How does a small helical protein hold on to a surface where oily side chains sit right beside charged ones? It has to cover the hydrophobic patches while leaving the charges in reach of water or a partner. That is the problem posed by this largely helical site on a regulatory protein from Burkholderia pseudomallei. Every structure and binding outcome here comes from computation, not from experiment.

Target sequence: MNSYQEYKQHVKTLQATLDRERKAISAKVLQEIRECIAEFGFTPQEVFSSKKKREPKYYDPVSGSTWTGLGREPEWIRGKDRKAFELSSHQRDDHCR

Starting design, a 63-residue minibinder: MAQMVLRTFSRNLRRIRRITRRLRREGKSRGETLREFKRLLGMALRTYFRMWPEVREYVKNHA

The predicted pose of the binder on its target:
């Protein structure tokens, strides 16, 4: 076997090894995702669903309702300051910079 | 190199679980908790989709 064919064989072996390792890691990642979803009683369909084409912009903590900001305004936000209902997750105001 | 990526992802998931548990302890609704959980998990997954097409396919198959 000449040096070029030895090189090609090493490349092929490395590619197969990397592919196998990537697939094994993917399986572990998927397992962790499934366990994480199950901990809180969600379903994968709920978590990954994109059937709603609209992203909610406002949230009412009393009723649990959301509103996209499009279309008819819901009762729970009517006549009130919309900023109080804006979806704000973990943002910090960085006024010092 | 692949092992370090997995460790980083697992750390991100542990953080997401901590945040989600906190929301539940604070009395947030299931809908609010789910929304935030989806947001955090989506951010974490987007970082790794190129490296893990099997994860991307799993997400697409459950969308």
């Amino acid at each position: 076997m000449n040096s070029y064919q030895e090189y090609k064989q090493h490349v092929k072996t490395l590619q197969a090894t990397l592919d196998r390792e990537r697939k094994a890691i993917s399986a572990k990642v998927l397992q962790e995702i499934r366990e994480c979803i199950a901990e809180f009683g969600f379903t994968p369909q709920e978590v990954f669903s994109s059937k709603k084409k609209r992203e909610p912009k406002y949230y009412d903590p009393v009723s649990g309702s959301t509103w996209t900001g499009l279309g008819r305004e819901p009762e729970w936000i009517r006549g009130k300051d919309r900023k109080a209902f804006e979806l704000s997750s973990h943002q910090r105001d960085d006024h010092c910079r | 190199m692949a092992q370090m990526v997995l460790r980083t992802f697992s750390r991100n998931l542990r953080r997401i679980r901590r945040i989600t548990r906190r929301l539940r302890r604070e009395g947030k609704s299931r809908g609010e908790t789910l929304r935030e959980f989806k947001r955090l998990l989506g951010m974490a997954l987007r970082t790794y989709f190129r490296m893990w097409p099997e994860v991307r396919e799993y997400v697409k198959n459950h969308a």

The binder meets the target with two helices. Each mutant is made from, and compared with, the best design so far, called the working design. All substitutions are in the binder.

## Mutant 1: F49E

What happens when F49, in the second helix, becomes a glutamate?

Prediction: essentially no change. Neither the aromatic ring nor the acid keeps a steady contact with the target, which probably explains why so different a side chain matters so little. The working design keeps F49.

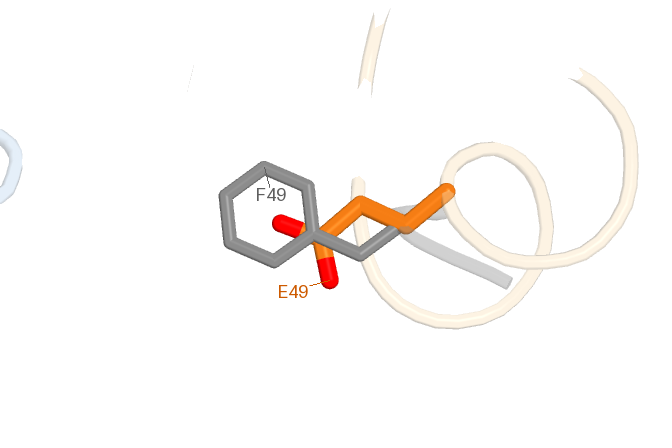
F49E, with no target residue near enough to draw; close-ups show the old side chain in gray, the new one in orange and target residues in blue. Only one of the repeated predictions is pictured each time, with dashes for its possible hydrogen bonds; the description keeps to bonds found in a majority of the models.

## Mutant 2: L6K

How does lysine compare with L6 in the first helix?

Prediction: a gain. The leucine rests against target K28. The lysine keeps that contact, extends to target I25 and V29, and forms a salt bridge with E32. Its longer, flexible chain may suit a stretch of helix that mixes hydrophobic and charged groups. Elsewhere, binder Q3 picks up target I25 and binder W52 picks up S26, while binder P53 eases away from R22. L6K enters the working design.

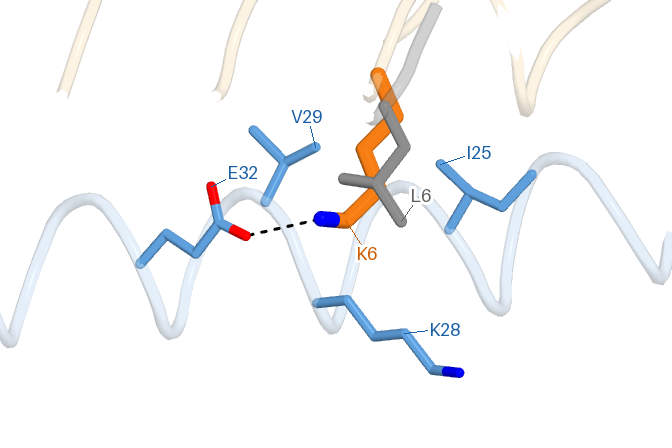
L6K beside target I25, K28, V29 and E32.

## Mutant 3: N12S

Does it matter if N12, in the first helix, shrinks to serine?

Prediction: about level. One small polar residue replaces another, and neither engages the target in a lasting way. N12 stays.

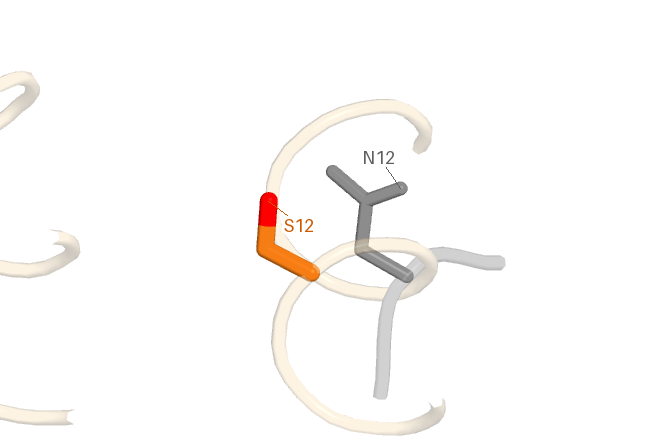
N12S, with no target residue close enough to show.

## Mutant 4: F37Y

What does adding a hydroxyl to F37, in the second helix, do?

Prediction: a large loss, with no reliable binding pose. The phenylalanine nestles among target C36, I37, F40, F42 and V47. A hydroxyl there would need both extra room and a hydrogen-bond partner, and this hydrophobic pocket may offer neither. The working design retains F37.

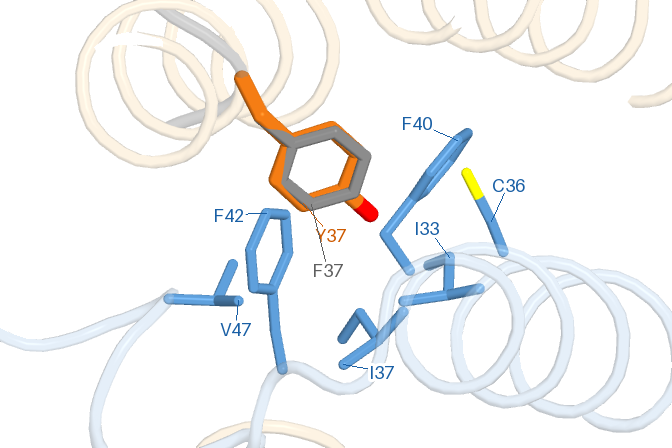
F37Y overlaid on the earlier design's pose, with target I33, C36, I37, F40, F42 and V47.

## Mutant 5: K38M

What if the neighbouring K38 becomes methionine?

Prediction: the mutant is a poorer predicted binder. Both side chains lie against target V47, but only lysine donates a hydrogen bond to the backbone of target S49. Methionine mimics the greasy stem without the amine, so the missing polar tip is a likely cause. Binder W52 also loses touch with target S26. K38 is kept.

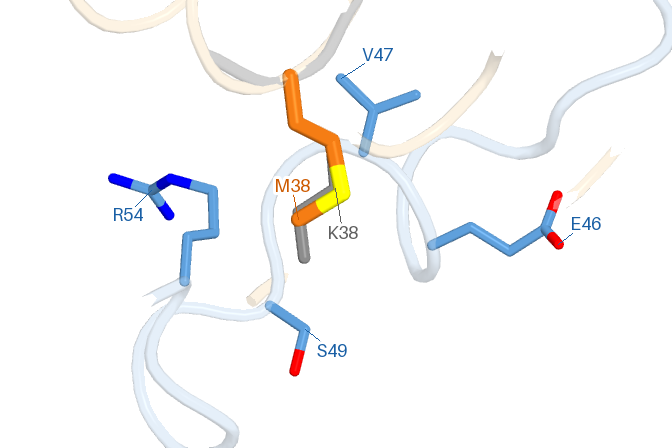
K38M, with the old binder overlaid on the new pose, near target E46, V47, S49 and R54.

## Mutant 6: R30Q

How does glutamine fare in place of R30, early in the second helix?

Prediction: a loss. The arginine lies on target F42, hydrogen-bonds to the backbone of G41 and pairs with E46. Glutamine still meets F42 and finds the backbone of F40 instead, but it is shorter and neutral, and the salt bridge disappears. That plausibly accounts for the drop, though binder W52 also lets go of target V29. R30 remains.

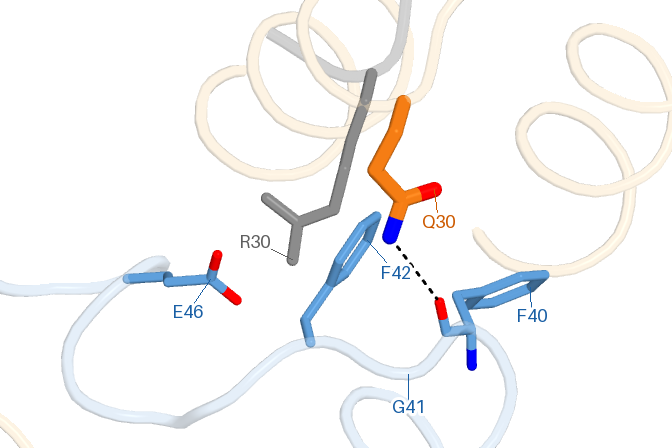
R30Q with target F40, G41, F42 and E46.

## Mutant 7: F37W and K38Y

What comes of putting tryptophan at 37 and tyrosine at 38 together?

Prediction: a far poorer predicted binder that settles into no dependable pose. Tryptophan may be too bulky for the pocket that phenylalanine fills, and tyrosine lacks the flexible amine that lysine offers the target backbone. Either could be responsible, and neither is carried forward.

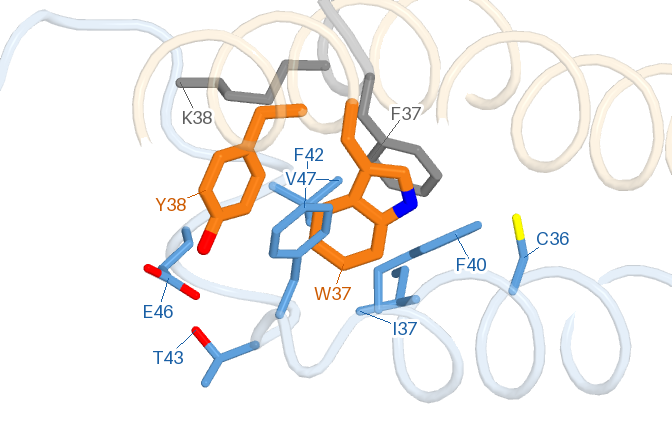
F37W and K38Y overlaid on the earlier design's pose, with target C36, I37, F40, F42, T43, E46 and V47.

## Mutant 8: L34T and Y58F

What follows when the second helix takes threonine at 34 and phenylalanine at 58?

Prediction: a large loss, leaving the binder's placement uncertain. In the working design, L34 covers target F42, E46 and V47, while Y58 leans on target L30, R34 and F48. Threonine is shorter and more polar than leucine, and phenylalanine lacks tyrosine's hydroxyl. This mutant cannot separate the two effects, and both substitutions are dropped.

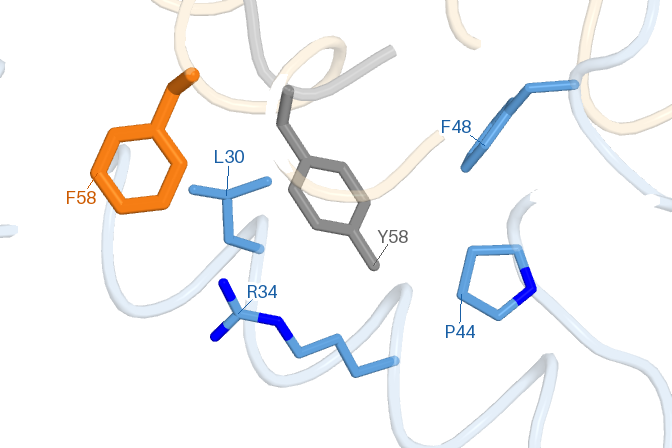
Y58F overlaid on the earlier design's pose, with target L30, R34, P44 and F48.

## Mutant 9: P53D

What is the effect of trading P53, in the second helix, for aspartate?

Prediction: this is a better predicted binder. The proline only grazes target R22 and the aspartate has no steady partner, so direct contacts do not explain the result. Removing a proline may let the helix settle differently, and the pose does shift.

Binder K38 now hydrogen-bonds to the backbone of target E46, binder Y48 to the backbone of S26, and binder L41 reaches I33. In exchange, binder Q3, K6 and L34 give up target I25, V29 and V47, respectively. P53D joins L6K in the working design.

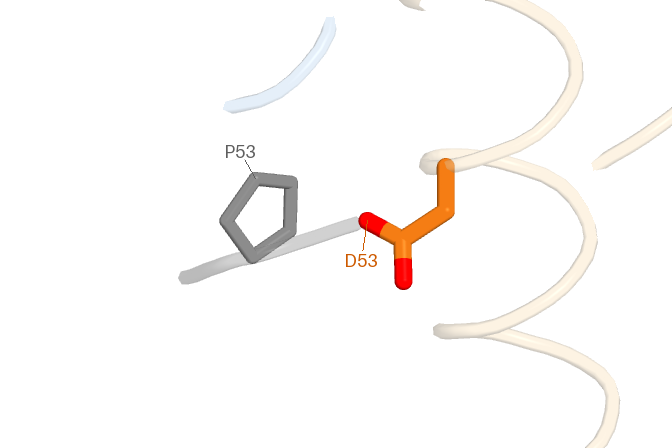
P53D, with the old binder overlaid on the new pose and no target residue within drawing range.

## Mutant 10: T33V

Does swapping the hydroxyl of T33 for a methyl group make a difference?

Prediction: no appreciable change. Threonine and valine are similar in shape, and from this spot on the second helix both merely brush target F42. T33 is retained.

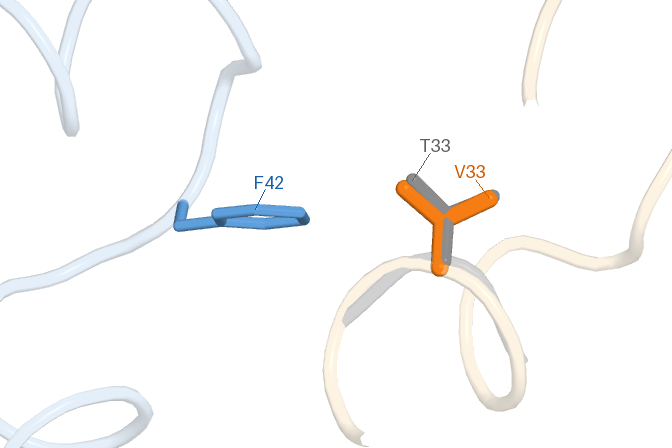
T33V next to target F42.

## Mutant 11: R24M

What happens if R24, in the first helix, becomes methionine?

Prediction: much the same as before. Both residues lie against target F40, which suggests that the contact uses the side chain's nonpolar length and has little need of its charge. The working design keeps R24.

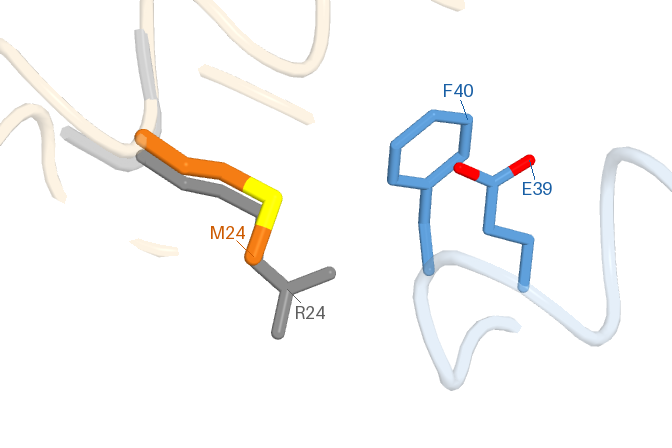
R24M near target E39 and F40.

## Mutant 12: L34T

How does threonine at 34 do on its own?

Prediction: a loss. In the current pose, leucine touches target F42 and E46, whereas threonine reaches only E46. Binder R30 also comes off target F42, and binder F37 off F40. Leucine therefore seems to support the packing around it. L34T may have contributed to the loss in mutant 8, although the pose has since changed. L34 stays.

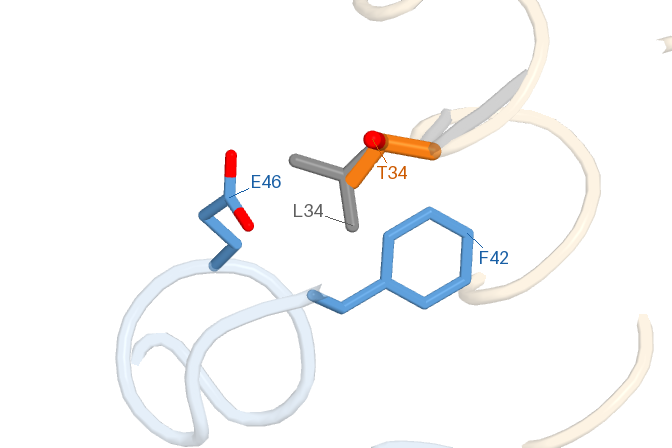
L34T, with the old binder overlaid on the new pose, beside target F42 and E46.

## Mutant 13: F49E and Y58E

What do glutamates at both 49 and 58 do to the second helix?

Prediction: a gain. By now neither aromatic residue has a steady target contact. E49 forms a salt bridge with target R22, while E58 finds no lasting partner. The binder's C-terminal end also makes new contacts: R56 with target Q15, A63 with target H10, and K60 through a backbone hydrogen bond with target Y7.

F49E alone made no difference in mutant 1, but that was an earlier design, so the credit cannot be assigned to either substitution. Both enter the working design.

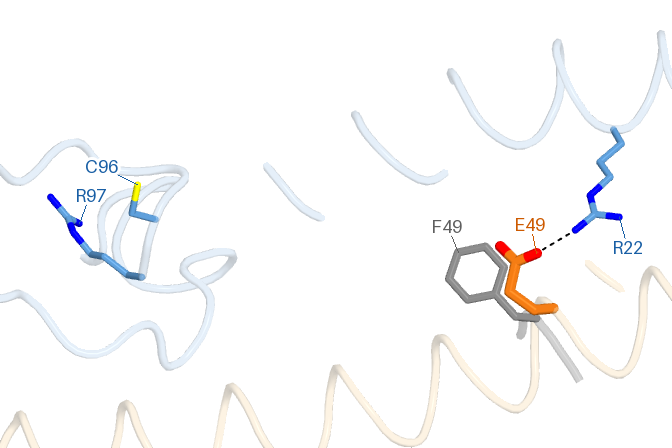
F49E with target R22, C96 and R97.

## Mutant 14: Y48E

How does another glutamate, this time replacing Y48, work out?

Prediction: the result is a poorer predicted binder. The tyrosine hydrogen-bonds to both the side chain and backbone of target S26 and rests on V29. Glutamate loses those bonds and hardly reaches V29, and binder E49 parts from target R22. The position appears to suit a ring with a polar tip. Y48 is kept.

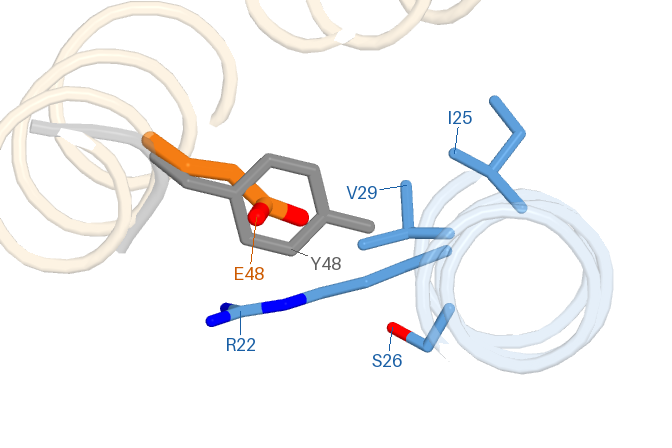
Y48E among target R22, I25, S26 and V29.

## Mutant 15: K6M and S10P

What if the first helix takes methionine at 6 and proline at 10?

Prediction: roughly unchanged. Methionine holds on to target I25 but gives up lysine's contact with K28 and its salt bridge to E32. Proline only skims target E32, to which serine hydrogen-bonds. The contacts do not explain why this costs so little, but the bonds to E32 look dispensable in this design. Neither substitution is adopted.

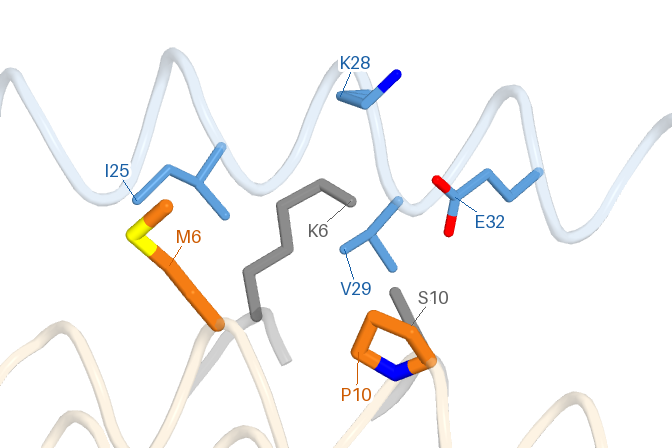
K6M and S10P with target I25, K28, V29 and E32.

## Mutant 16: E49Q

Does removing the charge from E49 change anything?

Prediction: no clear gain or loss. The salt bridge with target R22 gives way to glancing contacts with R22 and target Y59, P61, S63 and G64. That bridge alone is thus unlikely to explain the predicted gain in mutant 13. E49 remains.

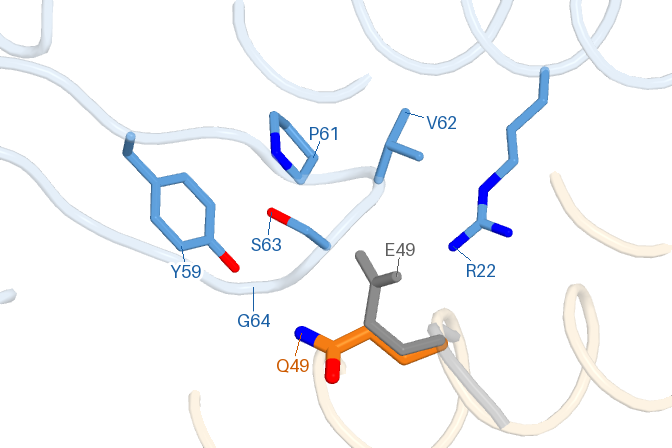
E49Q near target R22, Y59, P61, V62, S63 and G64.

## The final design

The best design overall is mutant 13, carrying L6K, F49E, P53D and Y58E. It is a far better predicted binder than the start, with a confidently modelled interface in which binder D53 also pairs with target R22.

Final sequence: MAQMVKRTFSRNLRRIRRITRRLRREGKSRGETLREFKRLLGMALRTYERMWDEVREEVKNHA

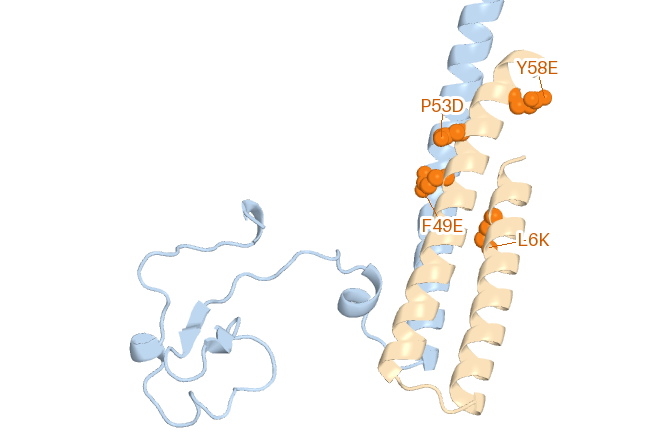
The final complex, with the target in pale blue, the binder in pale orange and side chains that differ from the start as orange spheres.

## What this target wants

The predictions favor phenylalanine at binder position 37, in the pocket lined by target C36, I37, F40, F42 and V47, with leucine at 34 covering F42. Around this core, they favor side chains that combine packing with a polar tip: arginine at 30 for target E46 and the G41 backbone, lysine at 38 for V47 and the nearby backbone, and tyrosine at 48 for S26 and V29.

They also favor lysine over leucine at 6, aspartate over proline at 53, and the glutamate pair at 49 and 58, though no single salt bridge is shown to be the reason. Binder R17 and R21 against target E39 and F40, and W52 against target L18, R22 and I25, belong to the modelled interface but are untested. Binder positions 12, 24, 33 and 49 tolerate the single substitutions tried.

The predictions argue against enlarging the ring at 37 or adding a hydroxyl to it, shortening 34, removing the positive charge at 30 or 38, and replacing the tyrosine at 48 with an acid.